The target, PTS glucose transporter subunit IIA from Enterocloster, offers a chemically mixed site, with methionine, leucine and valine side chains lying among charged and polar ones. A binder must fit this surface while making up for the water it displaces. Here the binder is a 120-residue nanobody. All structures and binding outcomes below are computed predictions rather than experimental measurements.

Target sequence: MLGIFKKKISVCAPFDGRTMDMTEVRDPVFAQLMMGDGCALIPASGDVLAPVSGRVELVAGTGHAICLKTEEGLELMIHYGIDTVKFAGKGFEVKAAVGQQVRVGDLLCHADMDFFKKQGVDLTSPILVLDSNQFAVVNKQLGKDVTAGEPIFSVVRK

Starting nanobody: EVQLVESGGGVVQPGRSLRLSCAASGFTDNAPSFHWVRQAPGKGLEWIGNIMDGGFTVYNPSLKSLVTISRDDSTNTLYLQMNSLRAEDTAIYYCARGRMSDNPRSHLYWGKGTLVTVSS

Structure prediction before any mutation:
């Protein structure tokens, strides 16, 4: 029987921080994996970098969420902080535009961590696969201090 | 006090369209998002998409060509428009809302669901 090997898509940390299990996020929308599987990252740096190479599919008008689509069809969301939509764009300087092609490490957004910390905001940031029926998350790197660009999990097509 | 009530389900023929409604009441804050989720017989929950304050929507990529989510803030009602329905779209459809902004003990709020059966 010929071996079967599925291509893994590496998802990298979009910023310096500490990884955590998605189920530990305080917002049940994320903790119950309602929007999809992945992990969360508590940021230690303000620049938000592309975790995968692909096309920018969606930028929330407030800047708190950005979706990327890889050539394999993986759609990934970076959701910066919890309830950060309520600031109506304050604290975010978005650099990415819908339709833009990016590579891992390209700047997507600058988040003003000092602003959010002064507001008492939970900065835990879910990084999730929007279609867990088609894509499985494997090799999660949980409970670790990571630097931007470091792999935090991989994705395979189911 | 907090309620989500879905309506508009029923039996429809394949190829037809259906619009579901979700009436939301008892919420005292600007909810960041509302969600549509479905559960087909014998399957787990499948997230369809959400709608955020200001009308911004995110969809499950597998479903986004088939559905449209909208809201009417004057009536506090969410809608799910489904087109070209197929037998595999038979499911209980729920609307859901995440926690209230200033309540750390908030839970995910669900409606009772509305059944859609796609059948000849």
């Amino acid at each position: 029987m010929l071996g079967i090997f599925k291509k893994k898509i590496s998802v990298c940390a979009p910023f310096d921080g500490r990884t955590m299990d998605m189920t530990e996020v305080r917002d049940p929308v994320f903790a119950q994996l309602m929007m999809g599987d992945g992990c969360a990252l508590i940021p230690a740096s303000g620049d938000v970098l592309a975790p995968v190479s692909g096309r920018v599919e969606l930028v929330a008008g407030t800047g708190h969420a950005i979706c990327l689509k890889t050539e394999e069809g993986l759609e990934l969301m970076i959701h910066y902080g919890i309830d950060t939509v309520k600031f109506a764009g304050k604290g975010f300087e978005v650099k990415a535009a819908v339709g833009q092609q990016v590579r891992v490490g390209d700047l997507l957004c600058h988040a003003d961590m000092d602003f959010f910390k002064k507001q008492g905001v939970d900065l835990t940031s879910p990084i999730l696969v929007l279609d867990s029926n088609q894509f499985a998350v494997v090799n999660k790197q949980l409970g670790k201090d990571v630097t931007a660009g470091e792999p935090i999990f991989s994705v395979v097509r189911k | 006090e907090v309620q989500l009530v879905e309506s508009g389900g029923g039996v429809v023929q394949p190829g037809r369209s259906l619009r579901l409604s979700c009436a939301a009441s008892g919420f005292t804050d600007n909810a960041p998002s509302f969600h549509w989720v479905r559960q087909a017989p014998g399957k787990g929950l499948e997230w369809i998409g959400n709608i955020m304050d200001g009308g911004f929507t995110v969809y499950n990529p597998s479903l986004k060509s088939l559905v449209t989510i909208s809201r009417d803030d004057s009536t506090n009602t969410l809608y799910l428009q489904m087109n070209s329905l197929r037998a595999e779209d038979t499911a209980i459809y729920y609307c859901a809302r995440g926690r209230m902004s200033d309540n750390p003990r908030s839970h995910l709020y669900w409606g009772k669901g509305t059944l859609v059966t796609v059948s000849s």

Residues are numbered sequentially along each chain, not by an antibody scheme. Every edit is in the binder, and each mutant is compared with the parent sequence, meaning the best design so far.

## Mutant 1

Problem: Is binding gained or reduced with P32M/R99E?

Solution: Neither; predicted binding is about the same, and the parent sequence stays. In CDR3, R99 rests against target P28 and forms a salt bridge with target D83, whereas E99 has no lasting partner. In CDR1, M32 only grazes target V85. Elsewhere, binder K64 pairs with target E57, and binder M100 and S106 meet target D27 and P28, respectively, which may offset the loss.

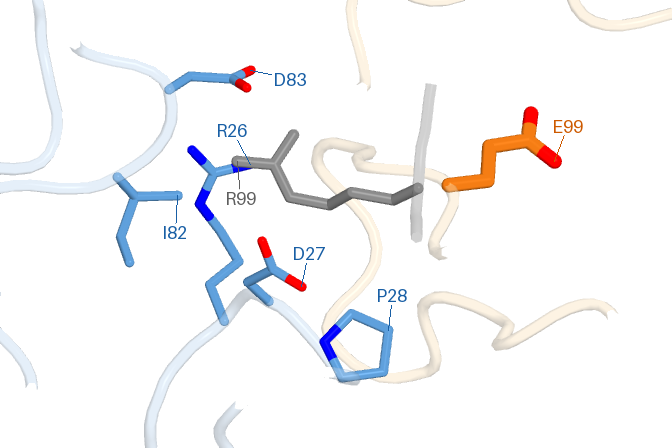
R99E near target P28 and D83, with the old side chain gray, the new one orange and target residues blue. Here and below, any dashes link polar atoms that lie close in one sampled model; only those that persist from model to model count as bonds in the text.

## Mutant 2

Problem: Is it correct to say that F56V/L108R outperforms the parent sequence?

Solution: No; it is predicted to underperform by a wide margin and is dropped. In the parent sequence, F56 of CDR2 lies against target L58 and A60, while L108 of CDR3 covers target P28, V29 and M34. The mutant cannot be placed reliably on the target. Shrinking one nonpolar side chain and charging the other plausibly undermines both patches.

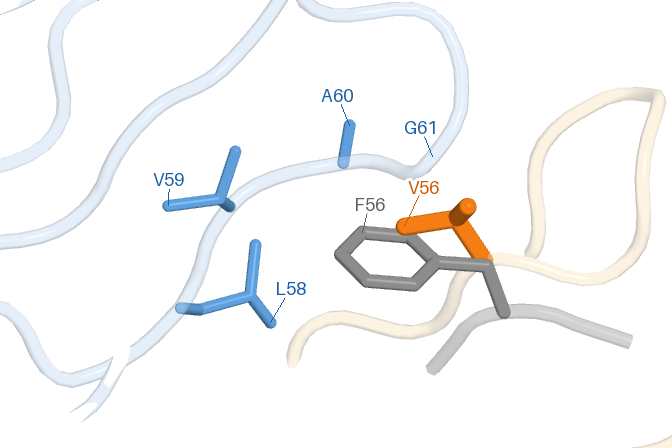
F56V beside target L58, V59 and A60.

## Mutant 3

Problem: Does D102K/L108D weaken or strengthen association with the target?

Solution: It greatly weakens the modelled association and is discarded. No dependable bound arrangement emerges. Binder D102, in CDR3, has no stable contact to lose, so suspicion falls on L108D: aspartate is costly to strip of water beside nonpolar target P28, V29 and M34.

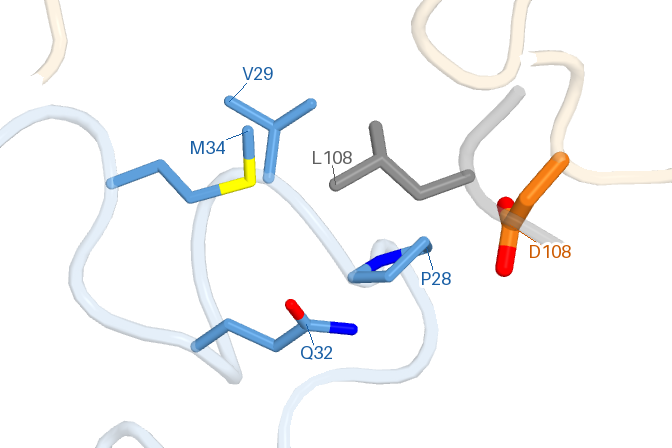
L108D beside target P28, V29 and M34.

## Mutant 4

Problem: Is H35V/V58Q affinity-enhancing, affinity-reducing or affinity-neutral?

Solution: Strongly affinity-reducing, by prediction, so the parent sequence stands. H35 of CDR1 normally nestles against target V29, M34 and M35, and V58 of CDR2 against target M77 and L130. The mutant's placement is uncertain. Valine may leave a gap at the first site, and glutamine may be too polar for the second.

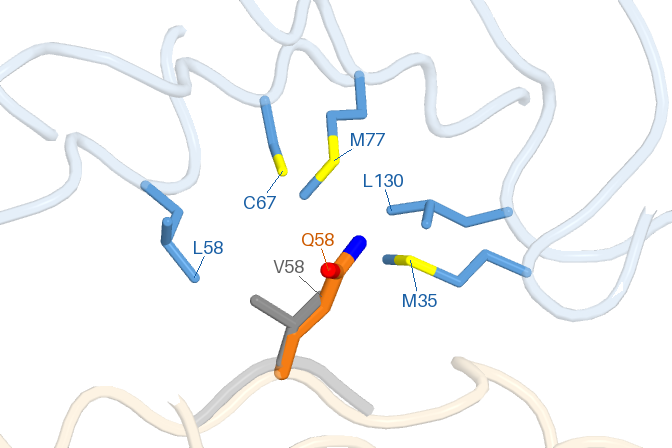
V58Q, laid onto the parent sequence's pose, near target M77 and L130.

## Mutant 5

Problem: Does H35W/N50M hold on to the target more tightly?

Solution: Seemingly not; its predicted grip loosens, and it is set aside. W35 keeps histidine's contact with target V29 but loses target M34 and M35. In CDR2, M50 settles against target M35, which N50 only brushes, and binder M52 reaches target H64. These gains apparently fail to compensate, perhaps because tryptophan is too bulky to sit where histidine does.

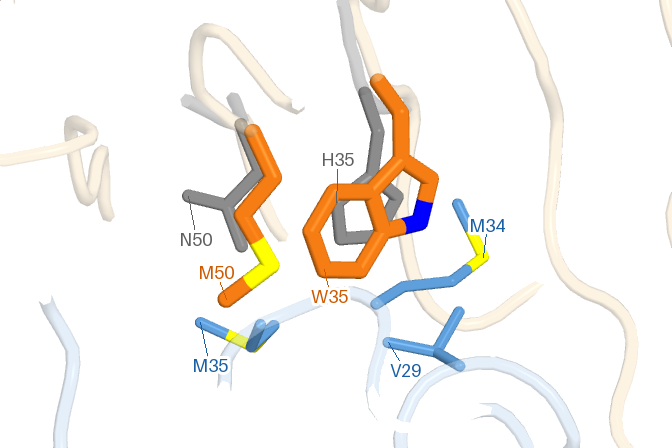
H35W/N50M with target V29, M34 and M35.

## Mutant 6

Problem: Does P104R/L108E enhance binding?

Solution: No, computed binding falls sharply, and neither edit is kept. The mutant yields no trustworthy complex. P104 of CDR3 only skims target R26, whereas L108E again puts a charge where leucine meets target P28, V29 and M34. That is the likelier cause, although every charged replacement so far comes with a second edit.

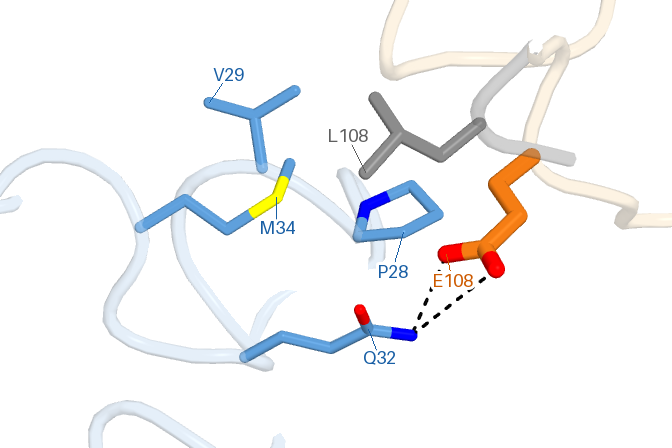
L108E beside target P28, V29 and M34.

## Mutant 7

Problem: Is binding gained or reduced with R99K/S101F?

Solution: Neither; it is predicted to be roughly unchanged, so the parent sequence remains. K99 retains the positive charge but exchanges arginine's contacts with target P28 and D83 for packing against target D27. Nearby in CDR3, F101 leans on target D83 and K86, where serine scarcely reaches D83. The gain and loss may cancel.

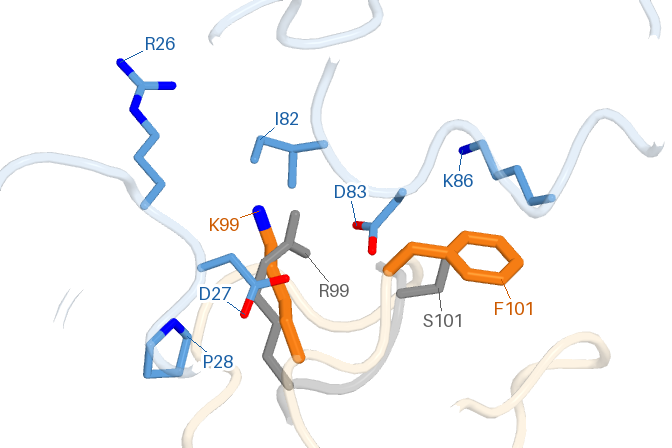
R99K/S101F with target D27, P28, D83 and K86.

## Mutant 8

Problem: Is it correct to say that N50R/S101Y outperforms the parent sequence?

Solution: No; it is expected to bind far less well and is dropped. Binder N50 and S101 lightly touch target M35 and D83, respectively, and the mutant has no reliable placement. Since an aromatic ring at 101 is tolerated in mutant 7, the more probable trouble is a long, charged arginine beside nonpolar target M35.

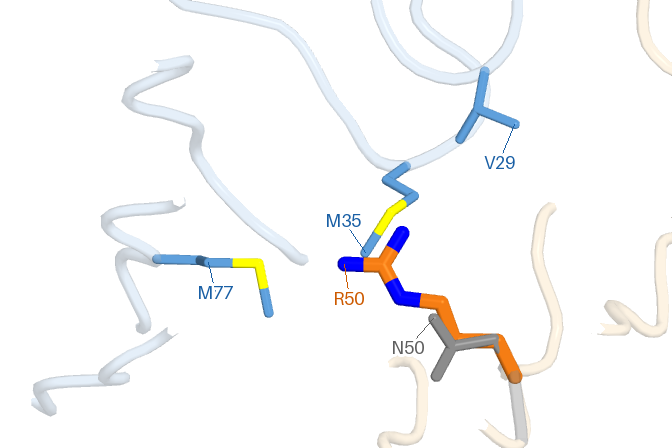
N50R, laid onto the parent sequence's pose, near target V29, M35 and M77.

## Mutant 9

Problem: Does H35F/L108H weaken or strengthen the association?

Solution: It weakens it severely in the prediction and is not carried forward. F35 keeps target M34 but loses target V29 and M35. H108 retains target P28 and hydrogen-bonds to target Q32, leaving target V29 and M34. Binder N50 gains packing with target M35, while binder V58 loses target M77. The new hydrogen bond seems a poor trade for nonpolar cover around target V29.

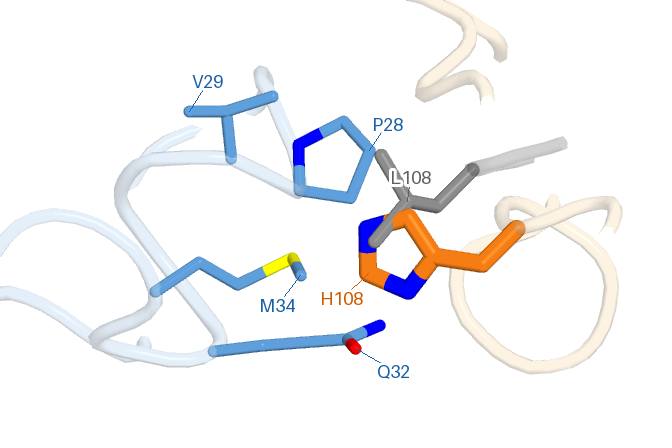
L108H with target P28, V29, Q32 and M34.

## Mutant 10

Problem: Is D53E/S101R affinity-enhancing, affinity-reducing or affinity-neutral?

Solution: Affinity-enhancing, as computed, and it becomes the parent sequence. In CDR2, D53 has no consistent contact, but glutamate, longer by a methylene group, reaches target V85. R101 hovers at target D83, V85 and K86, and binder K64 gains a salt bridge to target E57. Added packing and arginine's attraction to target D83 may both help; neither edit can be credited alone.

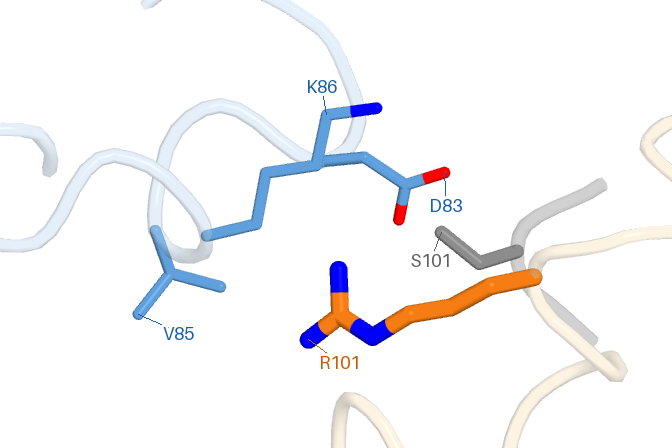
S101R beside target D83, V85 and K86.

## Mutant 11

Problem: Does S33W/F56L hold on to the target more tightly?

Solution: Seemingly not; its modelled grip is much looser, so it is discarded. In CDR1, S33 grazes target V29, while W33 makes only glancing contact with target H64, M77 and H79. L56 keeps target L58 and A60 but loses target V59, which F56 now reaches. Binder H35 also loses target M35, and binder K64 its bridge to target E57. Tryptophan's bulk may shift the interface, and leucine may cover less than the ring.

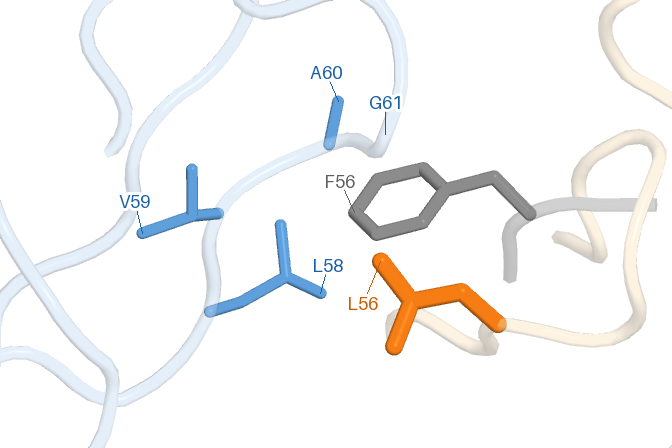
F56L beside target L58, V59 and A60.

## Mutant 12

Problem: Does V58W/R101Y enhance binding?

Solution: No, it reduces predicted binding, and the parent sequence stays. W58 spreads across target L58, A60, A65, I66, C67 and M77 but gives up valine's contact with target L130. Y101 lies against target D83 and K86. Binder M52 gains target V85, while binder F56 loses target V59. The broader packing does not explain the decline; crowding or the missing positive charge might.

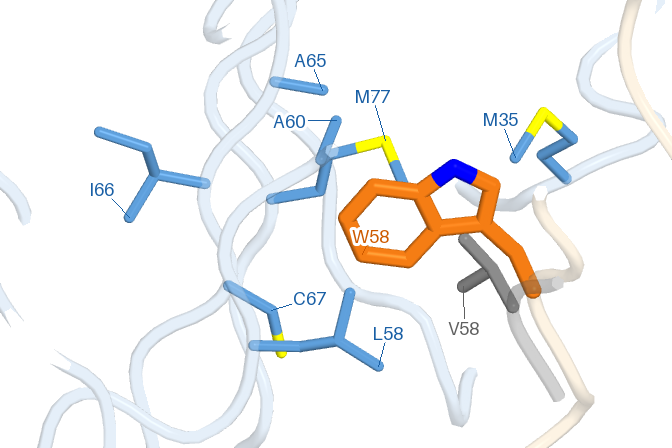
V58W among target L58, A60, A65, C67 and M77.

## Mutant 13

Problem: Is binding gained or reduced with M52W/T57I?

Solution: Reduced, according to the prediction, and both CDR2 edits are left behind. M52 lightly touches target H64 and M77, whereas W52 presses on target M35 and M77. I57 loses threonine's faint contact with target L58, and binder F56 loses target V59. The larger side chains may nudge the loop out of position.

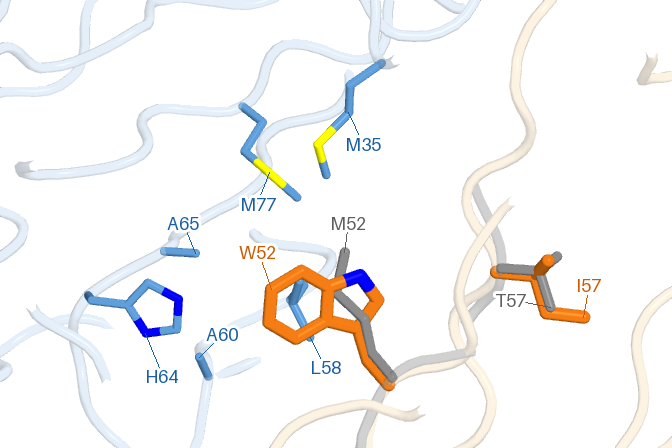
M52W/T57I near target M35, L58, H64 and M77, with the old binder laid onto the new pose.

## Mutant 14

Problem: Is it correct to say that G54D/S106L outperforms the parent sequence?

Solution: Yes; it is predicted to bind better and takes over as the parent sequence. In CDR2, G54 has no regular partner, but D54 hydrogen-bonds to target T62 and sits against target T62 and V85. In CDR3, L106 rests on target R26 and P28, where serine merely skims P28. Binder M52 gains target H64 and V85, and binder V58 swaps target M77 for C67. Both edits plausibly extend the interface, though their shares cannot be separated.

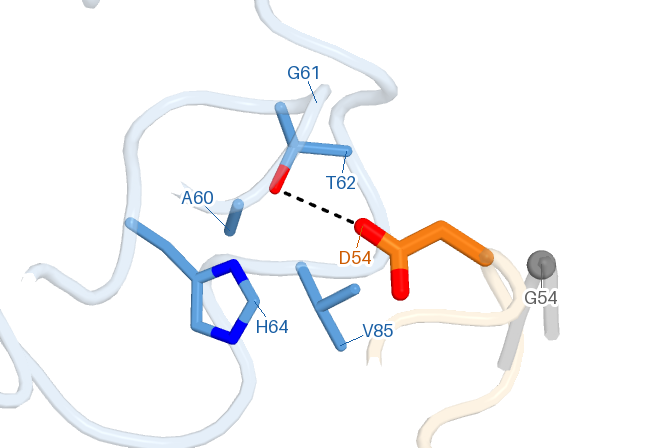
G54D with target T62, H64 and V85.

## Mutant 15

Problem: Does E53W/V58N weaken or strengthen the association?

Solution: It greatly weakens the computed association and is dropped. In the parent sequence, E53 meets target V85, and V58 meets target C67 and L130. The mutant finds no convincing bound position. Like glutamine earlier, asparagine at 58 would bring a polar amide to a nonpolar patch, though bulky W53 may also contribute.

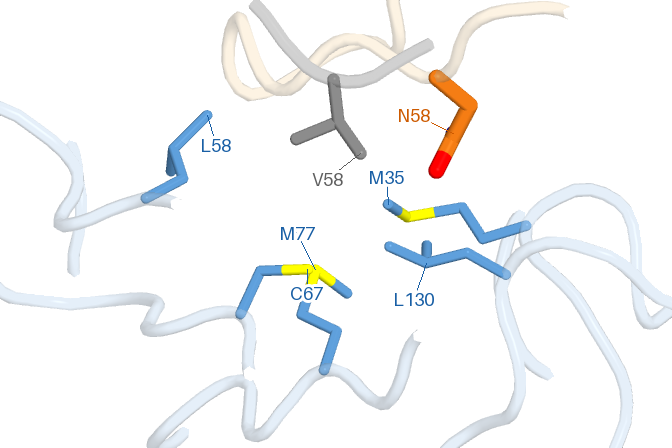
V58N near target C67, M77 and L130.

## What the target wants

The best design is mutant 14, which carries D53E/G54D/S101R/S106L and is predicted to bind far better than the start, with a confidently modelled interface.

Final nanobody: EVQLVESGGGVVQPGRSLRLSCAASGFTDNAPSFHWVRQAPGKGLEWIGNIMEDGFTVYNPSLKSLVTISRDDSTNTLYLQMNSLRAEDTAIYYCARGRMRDNPRLHLYWGKGTLVTVSS

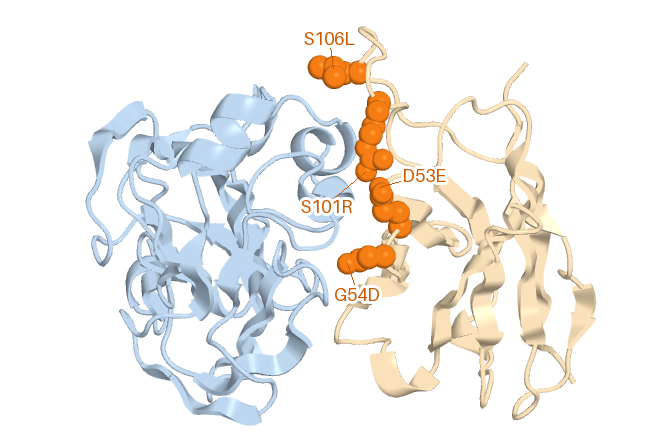
The final complex, with the target pale blue, the binder pale orange and the D53E/G54D/S101R/S106L side chains as orange spheres.

The predictions favor preserving a closely fitted, largely nonpolar core. Binder H35 and L108, with framework W47 and W110, cover the patch formed by target P28, V29, M34 and M35. Aromatic binder F56 covers target L58, V59, A60 and A65, while compact binder V58 fits target C67 and L130. The framework adds polar support: binder E46 hydrogen-bonds to target N133, binder S62 does so to target D131 and Q134, and binder K64 pairs with target E57 and E75.

Around that core, the predictions favor giving underused loop positions more reach. Binder E53 meets target V85, binder D54 hydrogen-bonds to target T62, and nonpolar binder L106 lies on target R26 and P28. In the final model, binder R99 and R101 both form salt bridges with target D83, and R99 also with target D27, although position 99 appears tolerant of change.

The predictions disfavor mutants with charge or histidine at binder position 108, amides or tryptophan at 58, smaller aliphatic residues at 56, valine or larger rings at 35, or added bulk at 33, 50 and 52. Because the edits come in pairs, each of these preferences is an inference.